# Side chains at the interface of a nanobody and ribosomal protein bS18

The target was the bacterial small ribosomal subunit protein bS18.

Target sequence: MKLKMSSRLLKKKARRTAQTQKRNCKFCSSEQVRESLDYKNVNLLKGFITERGKILPARISGTCAKHQRVLSTEIKNARIMALLPFTSGQLA

Starting nanobody: QVQLVESGGGVVQPGRSLRLSCAASPFTFSFFDMGWYRQAPGKQRELVARISDSGSSTNYADSVKGRFTISRDNSKNTMYLQMNSLKPEDTAVYYCAALAGYGDEIYPVHWGQGTQVTVSS

Structure prediction before any mutation:
């Protein structure tokens, strides 16, 4: 389900949200959270994959580009170590 | 896999109260904002209440303000919805969701299966 604000609120809020999204990255705002970003921390990484096992894109996850790259790498490492699933995709 | 399991739904008379719970399977629950959504038959699923990751900020739909209270206990990986002064219009399937995104861009990224709440005389 996609949550949308009213059209007038969307105009103003979308600009502000887009401008601050990367700065409100939880990995940027907390060193403790940043230090927990690691392939062995399966409980953290689980929150950033879909039920099909796909990695959430940065806009959805709310992470900045730097930490999205780290997050993706750690999820891929966890998959290789059999700690998280690979995607359960249907062929196109 | 993240699992969210709702409980506490049921059939109640108008004016009564119910308390919904959402138990999360092990993931870092405290990292995510959480929300309660509801869907009445033939209607779109709507956000009812949202609570920030720490529990310090809450938001409510206008139709439930003053009657519903969202809360969370991060030590138990559980979110709650206290529903007071229930009306027939509150009848719906209630869903727990983990939320991501920033500010007013809210994205439900994990869903529960839902619990039925029916308010009828």
């Amino acid at each position: 389900m996609k949550l949308k604000m009213s059209s007038r609120l969307l105009k103003k809020k979308a600009r502000r949200t887009a401008q601050t999204q990367k700065r409100n990255c939880k990995f940027c705002s907390s060193e403790q959270v940043r230090e927990s970003l690691d392939y062995k921390n399966v409980n953290l990484l689980k929150g950033f994959i879909t039920e099909r096992g796909k990695i959430l894109p940065a806009r959805i996850s709310g992470t900045c580009a730097k930490h999205q790259r780290v997050l993706s790498t750690e999820i891929k490492n966890a998959r290789i170590m059999a700690l998280l699933p690979f995607t359960s995709g249907q062929l196109a | 896999q993240v699992q969210l399991v709702e409980s506490g739904g049921g059939v109640v008379q108008p004016g009564r109260s119910l308390r919904l719970s959402c138990a999360a399977s092990p993931f870092t629950f405290s990292f995510f904002d959480m929300g309660w959504y509801r869907q009445a038959p033939g209607k779109q699923r709507e956000l009812v209440a949202r609570i920030s990751d720490s529990g310090s900020s809450t938001n409510y739909a206008d139709s439930v303000k003053g009657r519903f209270t969202i809360s969370r206990d991060n030590s138990k990986n559980t979110m709650y919805l206290q529903m007071n002064s229930l009306k027939p219009e509150d009848t719906a399937v209630y869903y727990c969701a983990a939320l991501a995104g920033y500010g007013d861009e809210i994205y439900p990224v994990h869903w529960g299966q839902g619990t039925q709440v029916t308010v009828s005389s």

All the structures and outcomes here came from computational prediction, and real binding may be different.

## CDR1 and the far end of CDR3

Let's begin with F31I, numbering sequentially along each chain. This variant was a better predicted binder than the start. In CDR1, Phe31 had rested against the target's Lys26, Phe27, Val33 and Phe48. Isoleucine kept the contacts with Val33 and Phe48, and its backbone formed a hydrogen bond to Lys26, so a smaller hydrophobic side chain may have let the loop settle more comfortably. Elsewhere, binder Gln1 gained a hydrogen bond to the backbone of target Glu51, while binder Tyr102 lost one to the backbone of target Thr63. F31I entered the parent sequence, the best design so far and the basis for each comparison.

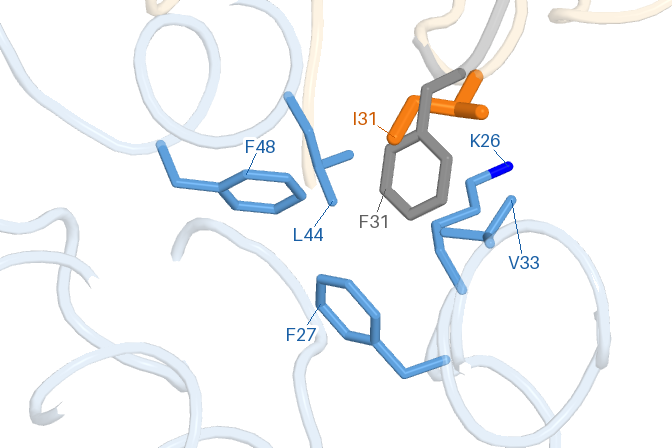
F31I, with the old side chain in gray, the new one in orange, and target Lys26, Phe27, Val33, Leu44 and Phe48 in blue. Only one of the repeated predictions is pictured each time, with dashes for its possible hydrogen bonds; the text goes by what most predictions agree on, which may be fewer bonds.

In CDR3, I106S ranked far lower. Ile106 had made no lasting contact with the target, yet with serine the nanobody could not be placed reliably. The contacts did not explain this, though isoleucine may have supported the loop's own shape.

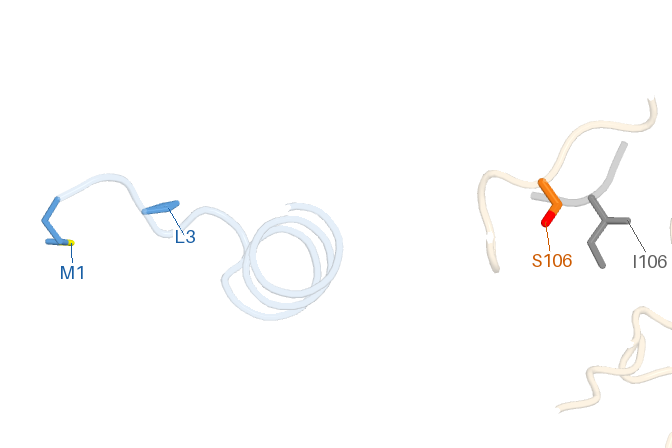
I106S, shown with target Met1 and Leu3.

Back in CDR1, predicted binding was stronger with P26D. Proline and aspartate alike only grazed the target's Asn43 and Lys46. The differences lay elsewhere: binder Asp33 gained a salt bridge to target Lys26, and binder Gln1 lost its new hydrogen bond. Perhaps removing the rigid proline allowed CDR1 to adjust. This substitution was carried forward.

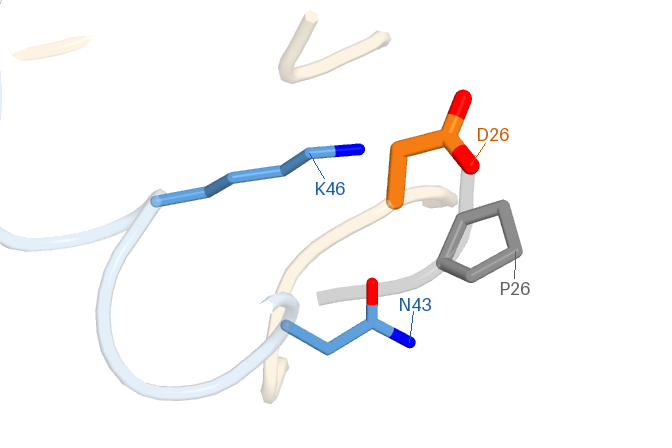
P26D beside target Asn43 and Lys46.

H110Y made a much poorer predicted binder. His110, at the end of CDR3, had lain against target Gly47 and hydrogen-bonded to its backbone. With tyrosine, no dependable binding arrangement emerged. A glycine on a helix lets a partner approach closely, and the longer tyrosine probably could not reproduce that fit.

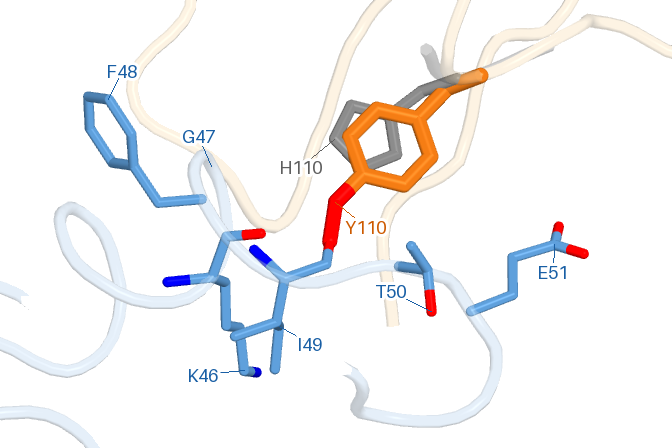
H110Y and the target stretch from Lys46 to Glu51.

## The middle of CDR3 and the helix around target Gly47

G103D ranked far higher and joined F31I and P26D in the parent sequence. Neither glycine nor aspartate at this CDR3 position touched the target consistently, but nearby, the backbone of binder Gly101 gained a hydrogen bond to target Asn24. Aspartate may have steadied the loop, or its negative charge may have suited a target rich in lysine and arginine. Either way, the benefit appeared to be indirect.

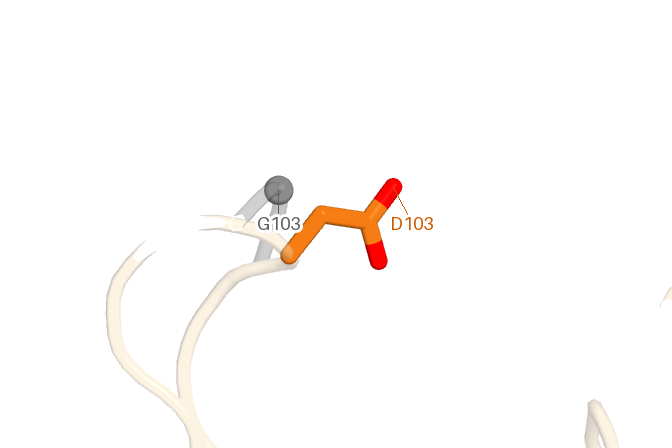
G103D, with no target residue near enough to be drawn.

With I31V, the ranking was essentially unchanged. Valine preserved the backbone hydrogen bond to target Lys26 and the contact with target Val33, and it leaned on the target's Lys26 and Leu44 in place of Phe48. This patch seemed to accept either branched hydrophobic residue, and the parent sequence kept isoleucine.

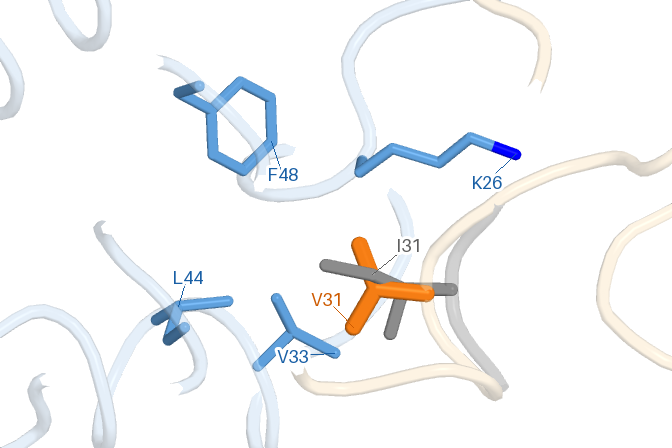
I31V among target Lys26, Val33, Leu44 and Phe48.

Predicted binding was far weaker with G101L. Gly101 had used its backbone to hydrogen-bond with target Asn24 and with the backbone of target Ile60, whereas the leucine variant found no convincing position on the target. Where two backbones met so closely, there was probably little room for a side chain.

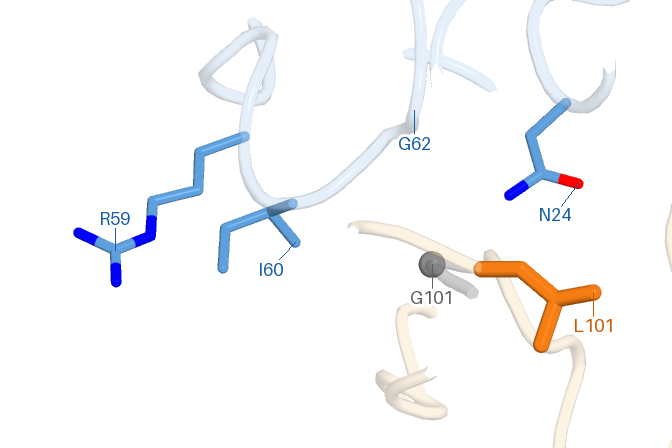
G101L with target Asn24, Arg59, Ile60 and Gly62.

G101D, at the same position, ranked far worse. In place of the close approach made by glycine, the prediction again gave an uncertain complex. Although target Arg59 lay nearby, a negative charge apparently could not make up for the space or backbone freedom that glycine provided.

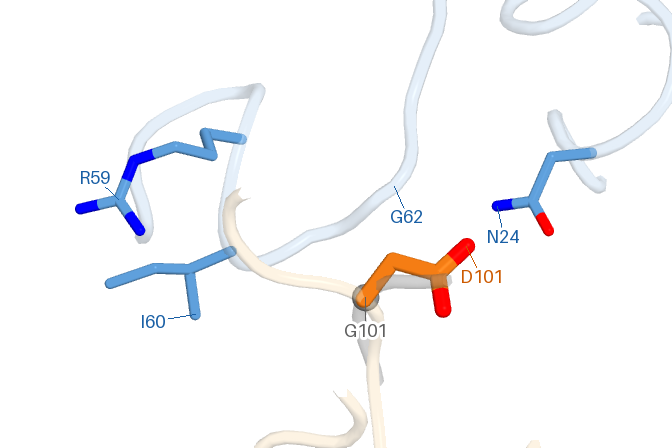
G101D laid onto the earlier design's pose, with target Asn24, Arg59, Ile60 and Gly62.

D26G ranked about level with the parent sequence and was not adopted. Glycine brushed the target's Asn43 and Lys46 just as aspartate had, although binder Phe27 lost its contact with target Gly47. Think back to P26D: that gain now looked more likely to have come from removing proline than from adding charge.

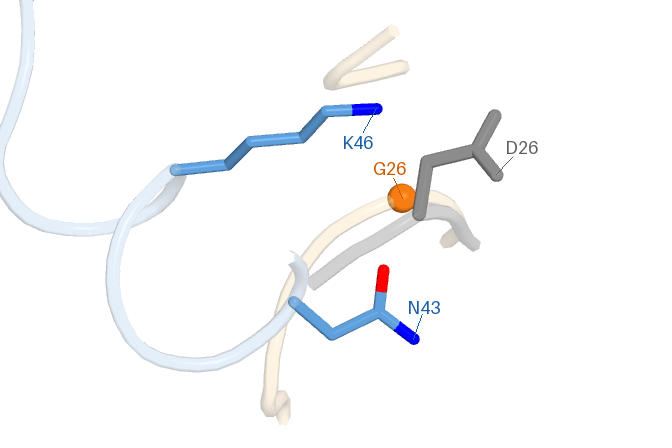
D26G near target Asn43 and Lys46.

One residue along, F27T gave a far poorer predicted binder. The binder's Phe27 had sat against target Gly47, and with threonine the docking became unreliable. Since D26G had lost that contact at no clear cost, the ring may also have mattered for holding CDR1 in shape.

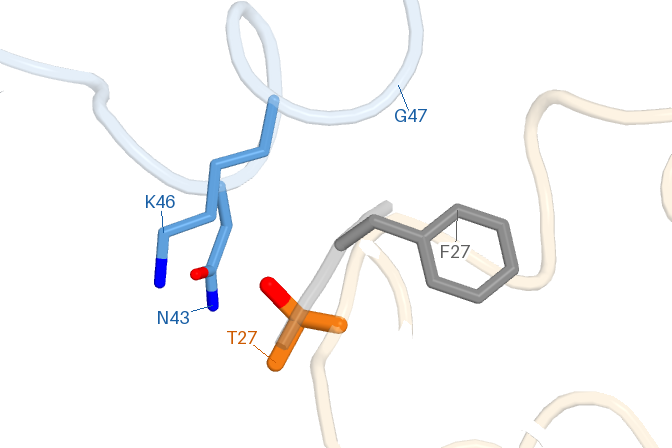
F27T superimposed on the earlier design's pose, with target Asn43, Lys46 and Gly47.

H110M ranked much lower, and the variant had no well-defined binding mode. Methionine is flexible, but its side chain cannot donate the hydrogen bond that histidine made to the backbone of target Gly47. Taken with H110Y, this suggested that the site needed both the polarity and the compact shape of histidine.

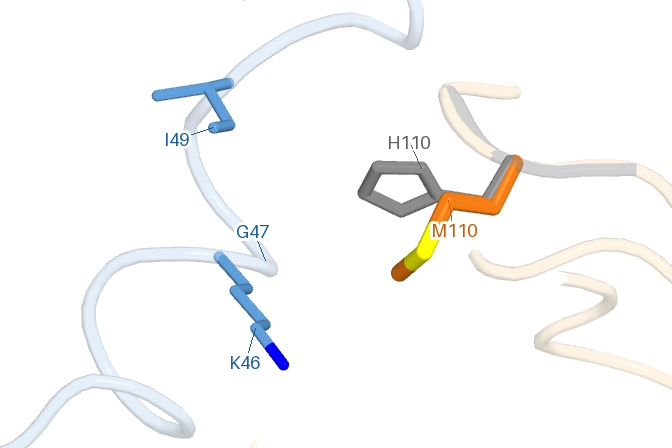
H110M overlaid on the earlier design's pose, with target Lys46, Gly47 and Ile49.

## Around target Arg59, Ile60 and Lys26

For G101Y, predicted binding was much weaker. Tyrosine rested on target Asn24, but glycine's hydrogen bonds to that residue and to target Ile60 were gone. Next door, binder Tyr102 left the target's Arg16, Asn24 and Gly62 for Arg59, while binder Thr28 gained a hydrogen bond to the backbone of target Asn43. The new contacts were apparently a poor exchange for the close fit of CDR3.

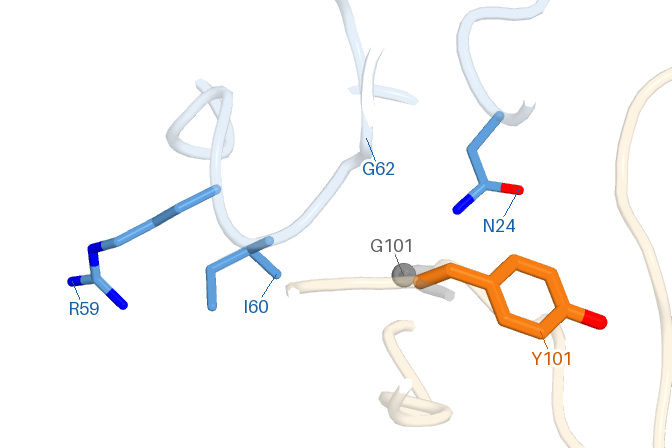
G101Y alongside target Asn24, Arg59, Ile60 and Gly62.

E105D ranked far below the parent sequence. Glu105 in CDR3 had formed salt bridges with the target's Arg16 and Arg59. Aspartate held no stable contact, and binder Tyr102 also came away from Arg16. Notice that the charge was the same and the side chain only one methylene shorter, so reach was the likely problem.

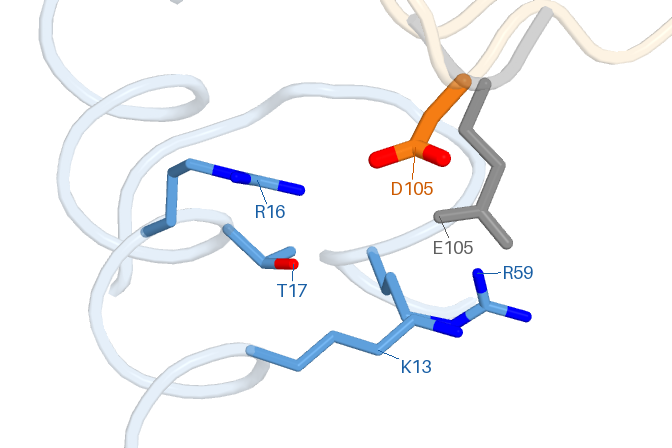
E105D with target Lys13, Arg16, Thr17 and Arg59.

The G101I variant was a much poorer predicted binder. It could not be positioned with any certainty, whereas glycine had bonded to the target's Asn24 and Ile60. Aliphatic, acidic and aromatic replacements had now all fared badly, which pointed to a need for glycine itself.

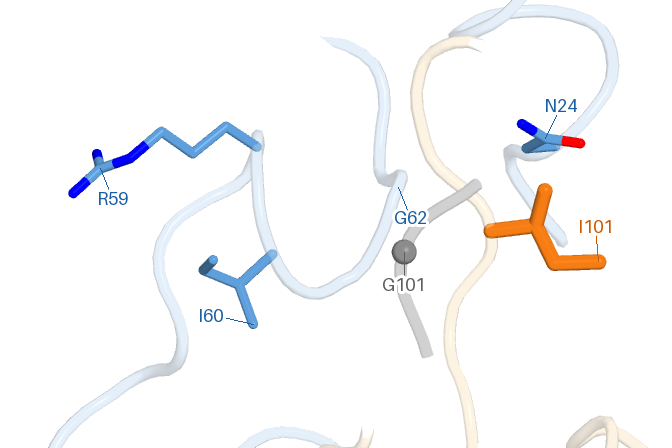
G101I next to target Asn24, Arg59, Ile60 and Gly62.

Over in CDR2, D53E ranked lower. Asp53 had formed a salt bridge with target Lys26, which glutamate scarcely touched. The binder's Asp33 lost its bridge to that lysine too, while its Ile31 and Phe32 gained packing against it. The longer acid seemed to upset the arrangement of charges, and the added packing did not appear to compensate.

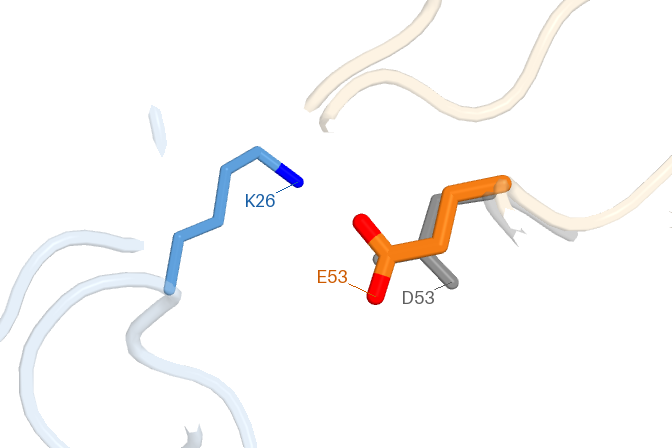
D53E and target Lys26.

E105Y left predicted binding far weaker. Tyrosine made no persistent contact in place of glutamate's salt bridges to the target's Arg16 and Arg59, and the nanobody shifted. Binder Asp33 lost its bridge to target Lys26, binder Ala100 its contact with target Ser61, and binder Gly101 its hydrogen bond to target Asn24. Glu105 may therefore have helped to anchor the wider interface.

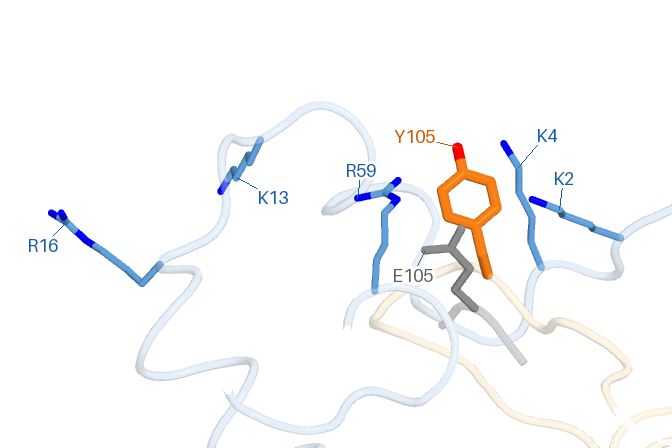
E105Y with target Lys2, Lys4, Lys13, Arg16 and Arg59.

A100Y ranked much worse. Alanine had simply nestled against target Ser61, while tyrosine also reached the target's Leu56 and Ile60 and hydrogen-bonded to the backbone of its Gly47. But binder Phe27 lost its own contact with Gly47, binder Asp33 its bridge to target Lys26, and binder Gly101 its bond to target Asn24. The large ring probably won its local contacts by displacing both loops.

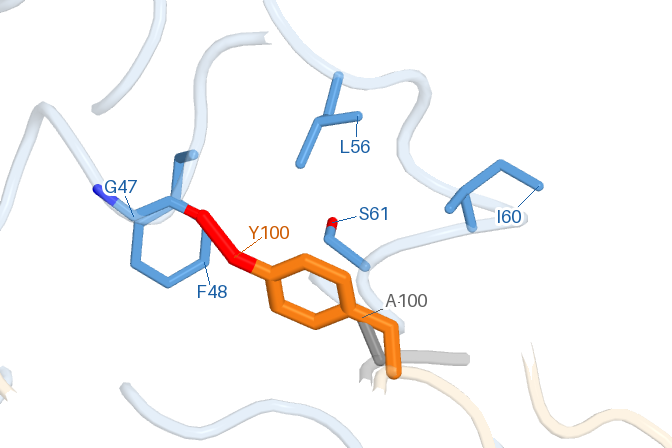
A100Y among target Gly47, Phe48, Leu56, Ile60 and Ser61.

In CDR1, D33Y produced a far poorer predicted binder. Aspartate's salt bridge to target Lys26 disappeared, tyrosine found no steady partner, and binder Gly101 again lost its hydrogen bond to target Asn24. A bulky, neutral ring seemed unable to stand in for a small acid facing a lysine.

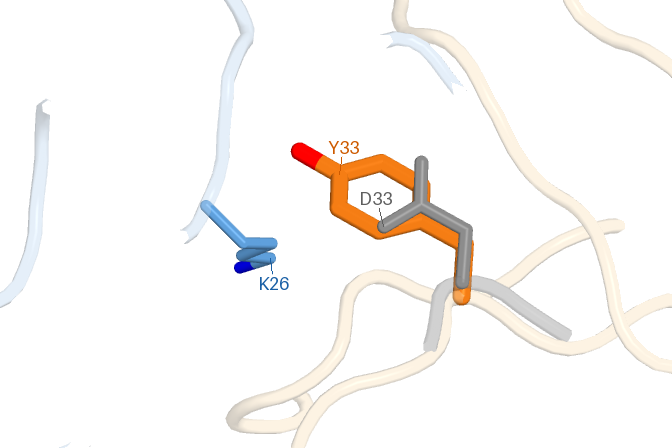
D33Y shown with target Lys26.

## The interface as a whole

The best design carried F31I/P26D/G103D. It ranked far higher than the start, and its interface was predicted with confidence.

Final sequence: QVQLVESGGGVVQPGRSLRLSCAASDFTFSIFDMGWYRQAPGKQRELVARISDSGSSTNYADSVKGRFTISRDNSKNTMYLQMNSLKPEDTAVYYCAALAGYDDEIYPVHWGQGTQVTVSS

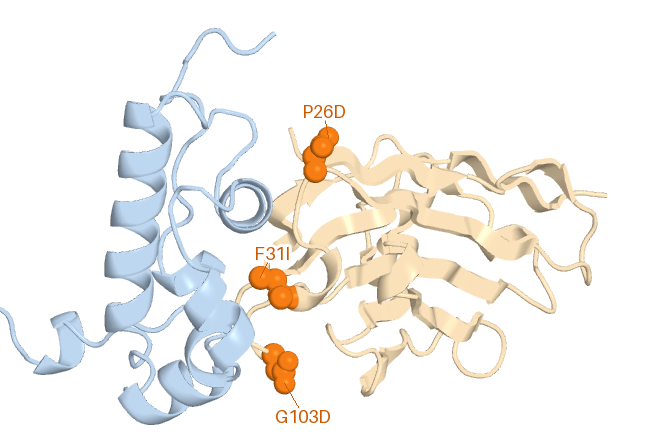
The final complex, with the target in pale blue, the binder in pale orange and the side chains that differ from the start as orange spheres.

So what did this target want from a binder? The predictions favored acids of a suitable length facing its basic residues: binder Asp33 and Asp53 at target Lys26, and binder Glu105 reaching target Arg16 and Arg59. Around the target's Gly47 and Phe48, they favored the binder's Phe27 and His110, with isoleucine or valine at position 31. Against the target's Ile60 and Ser61, they favored the binder's small Ala100 and Gly101. The binder's Thr28, Phe32, Tyr102, Asp104 and Tyr107 also carried contacts, though none was varied.

Away from the main contacts, the predictions preferred aspartate or glycine to proline at binder position 26, aspartate to glycine at 103, and isoleucine to serine at 106. They argued against adding bulk at 100, replacing the glycine at 101 or the histidine at 110, and removing or resizing the salt-bridging acids that were tested.